A binder for this leucine-rich repeat protein from a Verrucomicrobiales bacterium faced a mixed surface of loops and short helices. Small nonpolar side chains lay among charged groups and exposed backbone, so covering the former risked stripping water from the latter. All structures and outcomes described here were computed, with each substitution judged at the modelled interface, and none was measured.

Target sequence: MLSGCGSPGANGGGSNTPSARQLTGMGGELTTDTVGNVVEADFSQKPVGDADLAVIARHATLQKVWLTRTGVTDSGLIHLQSMPRLQELGLAHTSITDAGLKHLAAIKTLRKVYIYPTKVTDGAVDQLKAAVPGLVVVY

Starting nanobody (VHH): QVQLVESGGGLVQAGGSLRLSCAASGFTVSDYTMAWYRQAPGKEREWVAAIFKGDGSTKYADSVKGRFTISRDNAKNTVYLQMNSLKPEDTAVYYCYVAGSGSYWGQGTQVTVSA

Backbone model:
């Protein structure tokens, strides 16, 4: 057996690590990959605001984050720019506007973002797609 | 200015009940999603219950479903947490929280549940 036992990132019990407990304490429903990294966190309909998003953004293995019907705003989205693997982002039923989409343009790893319903315009969506080639915007 | 002032904590025997209050000023509670969090010694602060802006729909952590009820009184600008069937594992400092562009926390109120 070559090793399922590497120290860091080999924790098969993902939901019990200090990192995972921080996210579940915020109400996050987590998905782990085959080596135990948290790759998806769903905070939909949880009391998450912009300061909480700064905490979420420190979890570098996250690829999918759902913030549907949360209190996040345009200002909070700047925190996501530090996430090295973020691919999918759910912002439906939030107060995001065109200004918030400008923050997402810096996140070149994004593949899909869900923004309906919100207050974003077609023009801002076009600008975001131009800045992040291949991005699918569901609006 | 935004303020959140919790009250109603205390010492209670297992199986008992407490009602926490969170009096808000500087904003209207129905315009924001309000929540209770708790932090037990040596643990991360964790979400307990939320009441959503507008329609007042509610959500609960699995550990408290069926025992705790969050509510609000818009006339008093106050959010409540009714805690029934208390267990020693509910022992924690309970914090009122408003989710918005800024994050505002109350000072916390201690709940201690003895066996």
């Amino acid at each position: 057996m070559l090793s399922g036992c590497g120290s860091p990132g080999a924790n098969g019990g993902g939901s019990n690590t200090p990192s995972a407990r921080q996210l579940t304490g915020m109400g996050g429903e987590l998905t782990t990959d085959t080596v135990g990294n948290v790759v998806e966190a769903d905070f939909s309909q949880k009391p998450v605001g912009d300061a909480d998003l700064a905490v979420i953004a420190r979890h570098a293995t996250l690829q999918k984050v759902w913030l549907t019907r949360t209190g996040v705003t345009d200002s909070g989205l700047i925190h996501l720019q530090s996430m090295p693997r973020l691919q999918e982002l759910g912002l439906a039923h939030t107060s995001i506007t065109d200004a918030g989409l400008k923050h997402l343009a810096a996140i070149k790893t994004l593949r899909k973002v869900y923004i309906y319903p919100t207050k974003v315009t077609d023009g801002a969506v076009d600008q975001l797609k131009a800045a992040v080639p291949g991005l699918v915007v569901v609006y | 200015q935004v303020q959140l002032v919790e009250s109603g904590g205390g010492l209670v025997q297992a199986g008992g009940s407490l009602r926490l209050s969170c009096a808000a000023s500087g904003f209207t509670v129905s315009d924001y999603t309000m929540a209770w969090y708790r932090q037990a010694p040596g643990k991360e602060r964790e979400w307990v219950a939320a009441i959503f802006k507008g329609d007042g729909s509610t959500k609960y952590a699995d550990s408290v479903k069926g025992r705790f009820t969050i509510s609000r009184d818009n006339a008093k600008n106050t959010v409540y947490l009714q805690m029934n069937s208390l267990k020693p594992e509910d022992t924690a400092v309970y914090y009122c929280y408003v989710a918005g562009s800024g994050s505002y926390w109350g000072q916390g109120t201690q709940v201690t549940v003895s066996a």

Residues were numbered sequentially along each chain, with no antibody scheme. In the starting model, the binder's Thr33, Ala35, Tyr37, Trp47, Ala50, Tyr97 and Ala99 surrounded the target's Pro47. Binder Tyr37 and Trp47 hydrogen-bonded to the target backbone at Pro47 and Gly25, respectively, and Tyr97 to the target's Asp52. Each step was built on, and compared with, the best design so far.

The F52A+S57L+A99V variant showed much poorer predicted binding. The binder's Phe52 had rested against target Gln45 and its Ala99 against Pro47, while Ser57 had no lasting contact. The variant could not be placed reliably on the target. A lost ring or crowding by valine might have been responsible, but the substitutions were not separated.

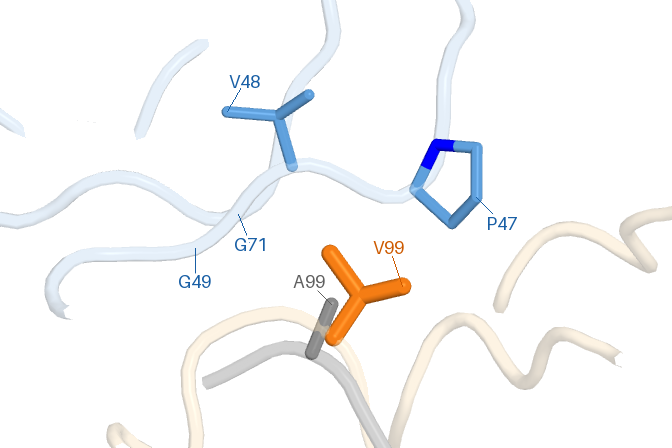
A99V overlaid on the earlier pose near target Pro47, Val48, Gly49 and Gly71, with the old side chain gray, the new one orange and target residues blue. Here and below, any dashes link polar atoms that lie close in one sampled model; the discussion ignores those that don't recur across predictions.

D55E+S57E was annotated as roughly neutral for predicted affinity. Neither binder position had held a steady contact, and Glu55 still had none. Glu57 formed a salt bridge with the target's Arg69, perhaps too exposed to water to add much. The starting design was retained.

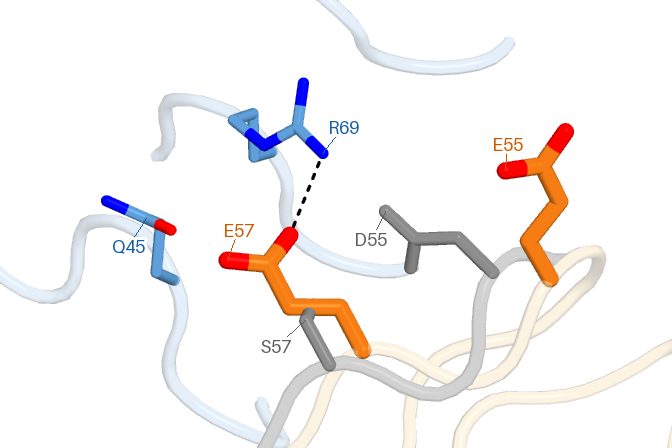
S57E and D55E with target Gln45 and Arg69.

For Y97F, the computed verdict was strongly destabilizing for binding. The binder's Tyr97 had lain against target Pro47 and hydrogen-bonded to Asp52, and with phenylalanine no dependable pose emerged. Only the hydroxyl had been removed, which suggested that its bond to the carboxylate helped anchor the complex.

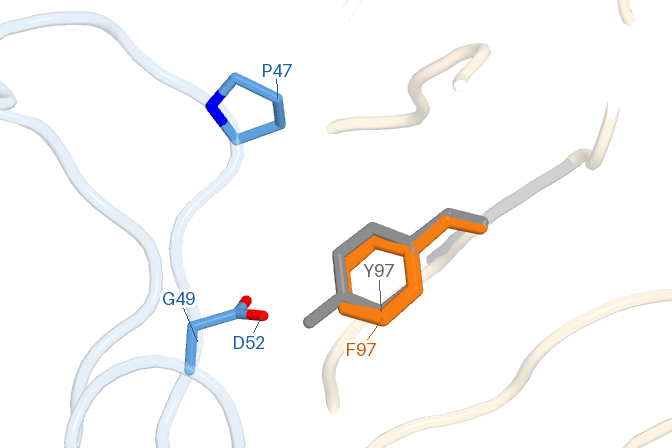
Y97F overlaid on the earlier pose, with target Pro47, Gly49 and Asp52.

The D31N+T33I+G100S variant showed much better predicted binding and became the best design so far. Binder position 31 stayed clear of the target. Ile33 kept threonine's contact with target Pro47 and also reached Thr70, plausibly because its larger nonpolar side chain filled more space. Binder Gly100 had only grazed the target, whereas Ser100 made a backbone-to-backbone hydrogen bond with its Asp50. The binder's Ala99 also gained contact with target Val48. No substitution could be credited alone.

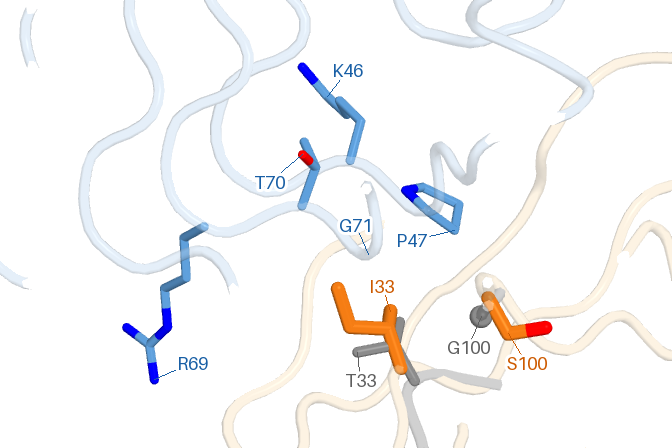
T33I and G100S with target Lys46, Pro47, Arg69, Thr70 and Gly71.

S100R+S103D was predicted to be strongly affinity-reducing and was discarded. The binder's Ser100 had bonded to the backbone of target Asp50, and Ser103 had brushed Ala51. The variant had no reliable pose. Arginine may have been too bulky, or aspartate unwelcome near the target's Asp50 and Asp52.

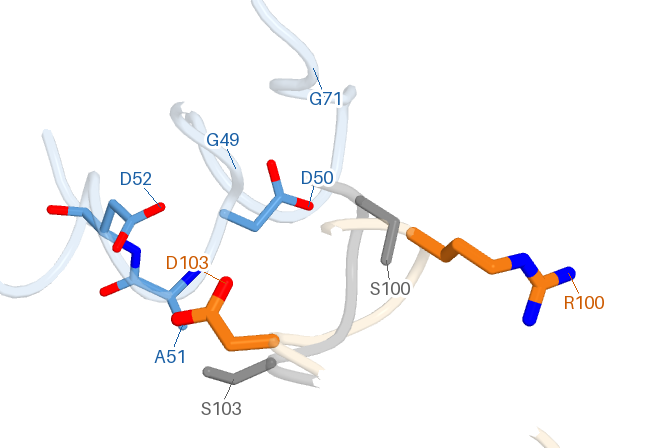
S100R and S103D overlaid on the earlier pose, with target Gly49, Asp50, Ala51, Asp52 and Gly71.

The modelled verdict on Y97L+S103H was a large loss of binding. Leucine could not supply the hydrogen bond from binder Tyr97 to target Asp52, and histidine added bulk where serine had skimmed target Ala51. The complex could not be modelled with confidence, as with Y97F, though histidine's share was unknown.

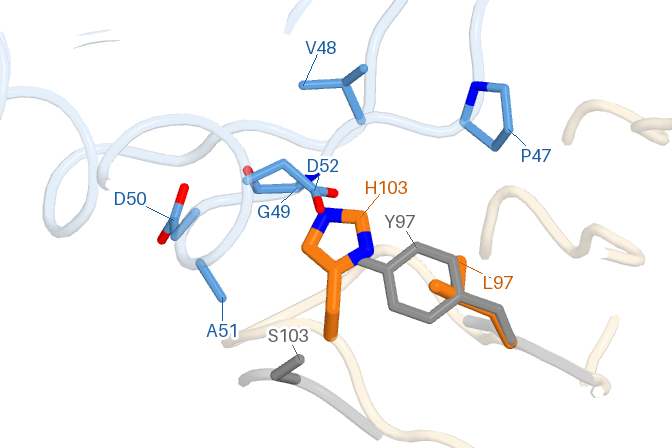
S103H and Y97L overlaid on the earlier pose, with target residues Pro47 through Asp52.

The S100G variant showed better predicted binding and was carried forward. Restoring the binder's original glycine preserved the hydrogen bond to target Asp50, which used only backbone atoms. The contacts did not explain the gain, although glycine may have let the loop settle more easily. The advance over the start now rested on D31N+T33I.

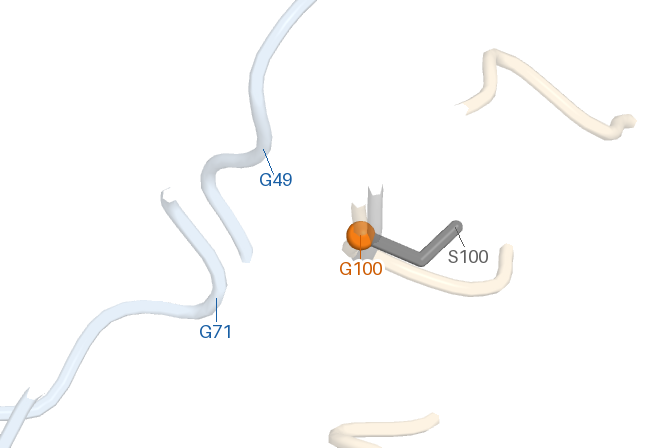
S100G with target Gly49 and Gly71.

A50Y+A99H+S103I was annotated as sharply lowering predicted affinity. The binder's Ala50 and Ala99 had both touched target Pro47, with Ala99 also meeting Val48, while Ser103 lay at the edge of Ala51. All three grew, and no trustworthy pose remained. Crowding around the proline was a plausible cause.

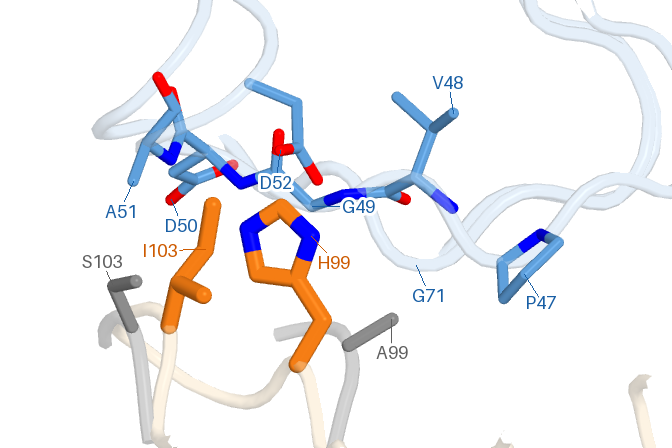
A99H and S103I overlaid on the earlier pose, with target Pro47 through Asp52 and Gly71.

For Y97G+S101G, the computed verdict was strongly destabilizing for binding. Binder Gly97 made no steady contact, forfeiting tyrosine's bond to target Asp52. Gly101, like the serine before it, only skimmed target Asp50 and Thr73, now along with Gly71. The missing tyrosine seemed the likelier cause.

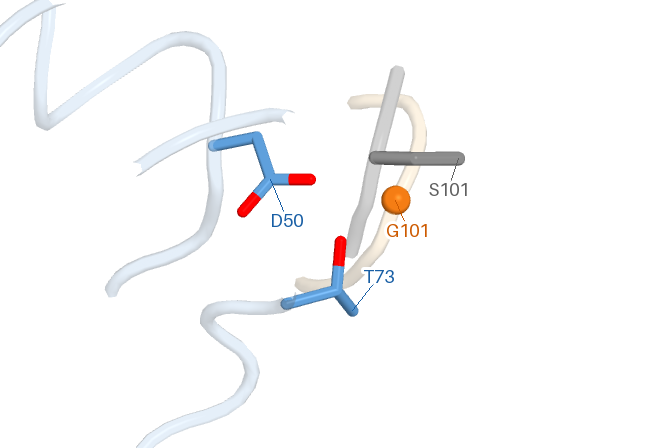
S101G with target Asp50 and Thr73.

The A50M+F52R variant showed far poorer predicted binding. Binder Met50 extended beyond target Pro47 to Gln45 and Lys46. The binder's Phe52 had lain against target Gln45 and Arg69, whereas Arg52 left Gln45 and bonded to the backbone of Arg69, bringing like charges together. Binder Asp55 and Ser57 lost the salt bridge and hydrogen bond they had by then formed with Arg69, and Trp47 lost contact with target Met26. Repulsion or crowding may have outweighed the new contacts.

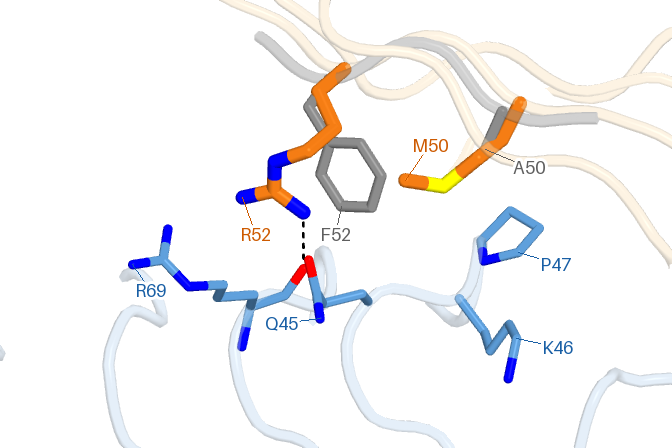
F52R and A50M with target Gln45, Lys46, Pro47 and Arg69.

S57T+A99S+S101G was predicted to be strongly affinity-reducing. Binder Thr57 gave up serine's hydrogen bond to target Arg69, and position 101 remained marginal. Binder Ser99 still touched target Pro47 but traded nonpolar contact with Val48 for hydrogen bonds to the backbone of Val48 and Gly49. The binder's Trp47 again lost target Met26. The new bonds apparently did not repay these losses.

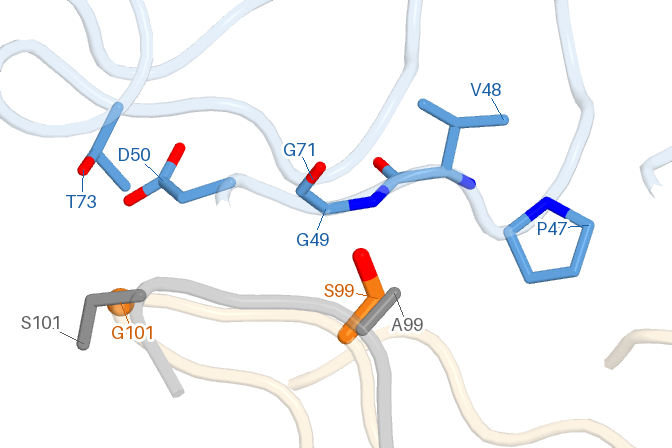
A99S and S101G with target Pro47, Val48, Gly49, Asp50, Gly71 and Thr73.

The modelled verdict on K59L+Y97N was severely destabilizing for binding. The binder's Lys59 had leaned on target Gln45 and its Tyr97 had bonded to Asp52, but the variant's placement was uncertain. Asparagine could donate a hydrogen bond, yet was probably too short to stand in for tyrosine.

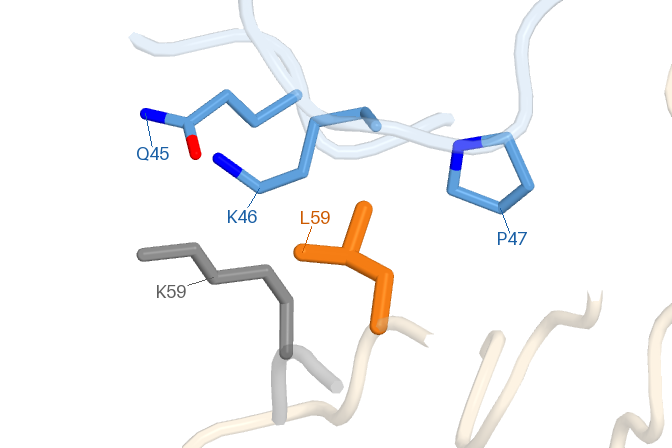
K59L overlaid on the earlier pose, with target Gln45, Lys46 and Pro47.

The F52Y+Y97N+S103D variant showed much weaker predicted binding. It added a hydroxyl to the binder ring beside target Gln45 and Arg69, removed the tyrosine that bonded to Asp52, and put an acid beside Ala51. No convincing pose resulted. Since every other replacement of Tyr97 had fared as poorly, this said little about F52Y.

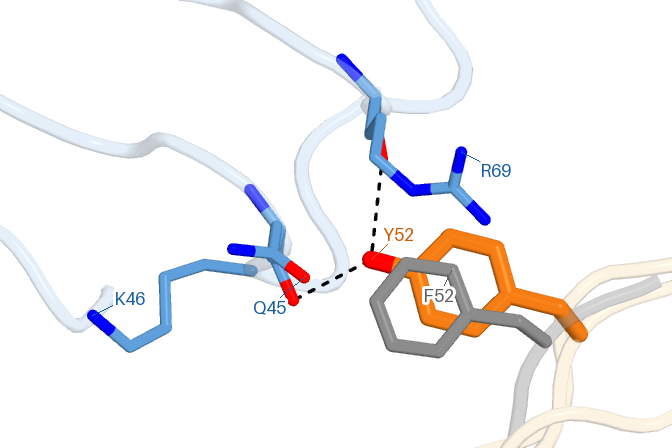
F52Y overlaid on the earlier pose, with target Gln45, Lys46 and Arg69.

I33L+S103N was annotated as affinity-enhancing in the prediction and became the best design so far. Binder Leu33 kept isoleucine's contacts with target Pro47 and Thr70, while Asn103 settled against target Ala51, which serine had only brushed. Leucine's different branching, asparagine's longer reach or both could have helped.

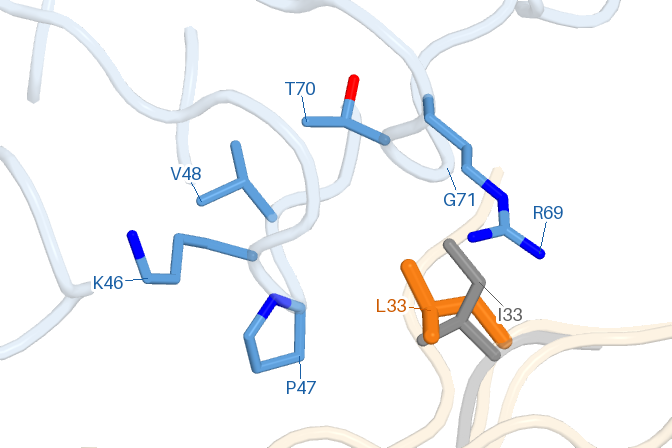
I33L with target Lys46, Pro47, Val48, Arg69, Thr70 and Gly71.

For K53D+S57E+N103H, the computed verdict was destabilizing for binding. Binder Asp53 lost lysine's hydrogen bond to target Ser95, and His103 lost asparagine's contact with Ala51. Binder Glu57 replaced serine's hydrogen bond to target Arg69 with a salt bridge, but Asp55 lost its own, suggesting that the acids competed. A new contact between binder Glu44 and target Gln22 did not appear to compensate.

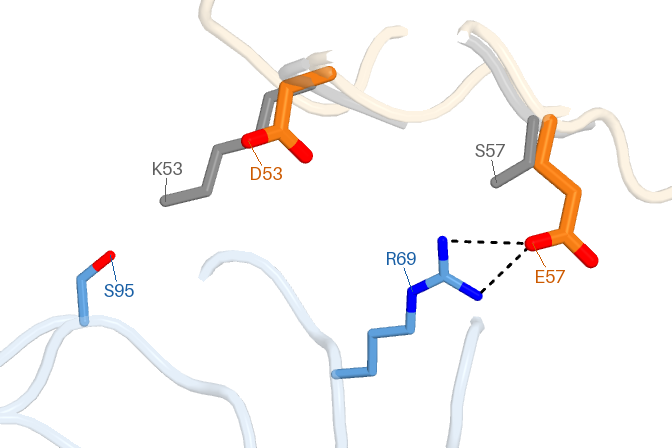
S57E and K53D with target Arg69 and Ser95.

The best design overall carried D31N+T33L+S103N relative to the start. It had a confidently modelled interface and far better predicted binding.

Final sequence: QVQLVESGGGLVQAGGSLRLSCAASGFTVSNYLMAWYRQAPGKEREWVAAIFKGDGSTKYADSVKGRFTISRDNAKNTVYLQMNSLKPEDTAVYYCYVAGSGNYWGQGTQVTVSA

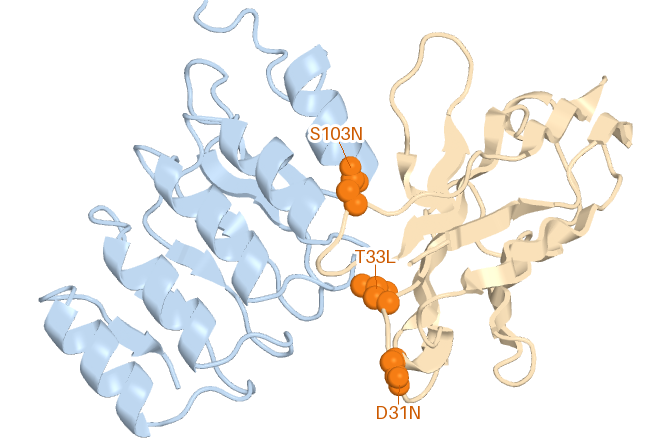
The whole final complex, with the target pale blue, the binder pale orange and side chains that differ from the start as orange spheres.

The predictions favored a close enclosure of the target's Pro47, with alanines at binder positions 35, 50 and 99, leucine or isoleucine at 33, and framework Tyr37 and Trp47 bonding to the target backbone. The clearest preference was for binder Tyr97, whose hydroxyl reached target Asp52. Glycine was favored at binder position 100, against the backbone of target Asp50, and neutral asparagine at 103 appeared to suit Ala51. Target Arg69 was best met by the binder's Phe52, Asp55 and Ser57, with Lys53 reaching target Ser95 and Lys59 resting on Gln45.

The predictions argued against replacing Tyr97. Less directly, since these substitutions came in groups, they disfavored enlarging the binder's Ala50 or Ala99, making position 99 polar, putting positive charge beside target Arg69, or placing an acid at binder position 103. Extra salt bridges and hydrogen bonds did not by themselves bring better predicted binding.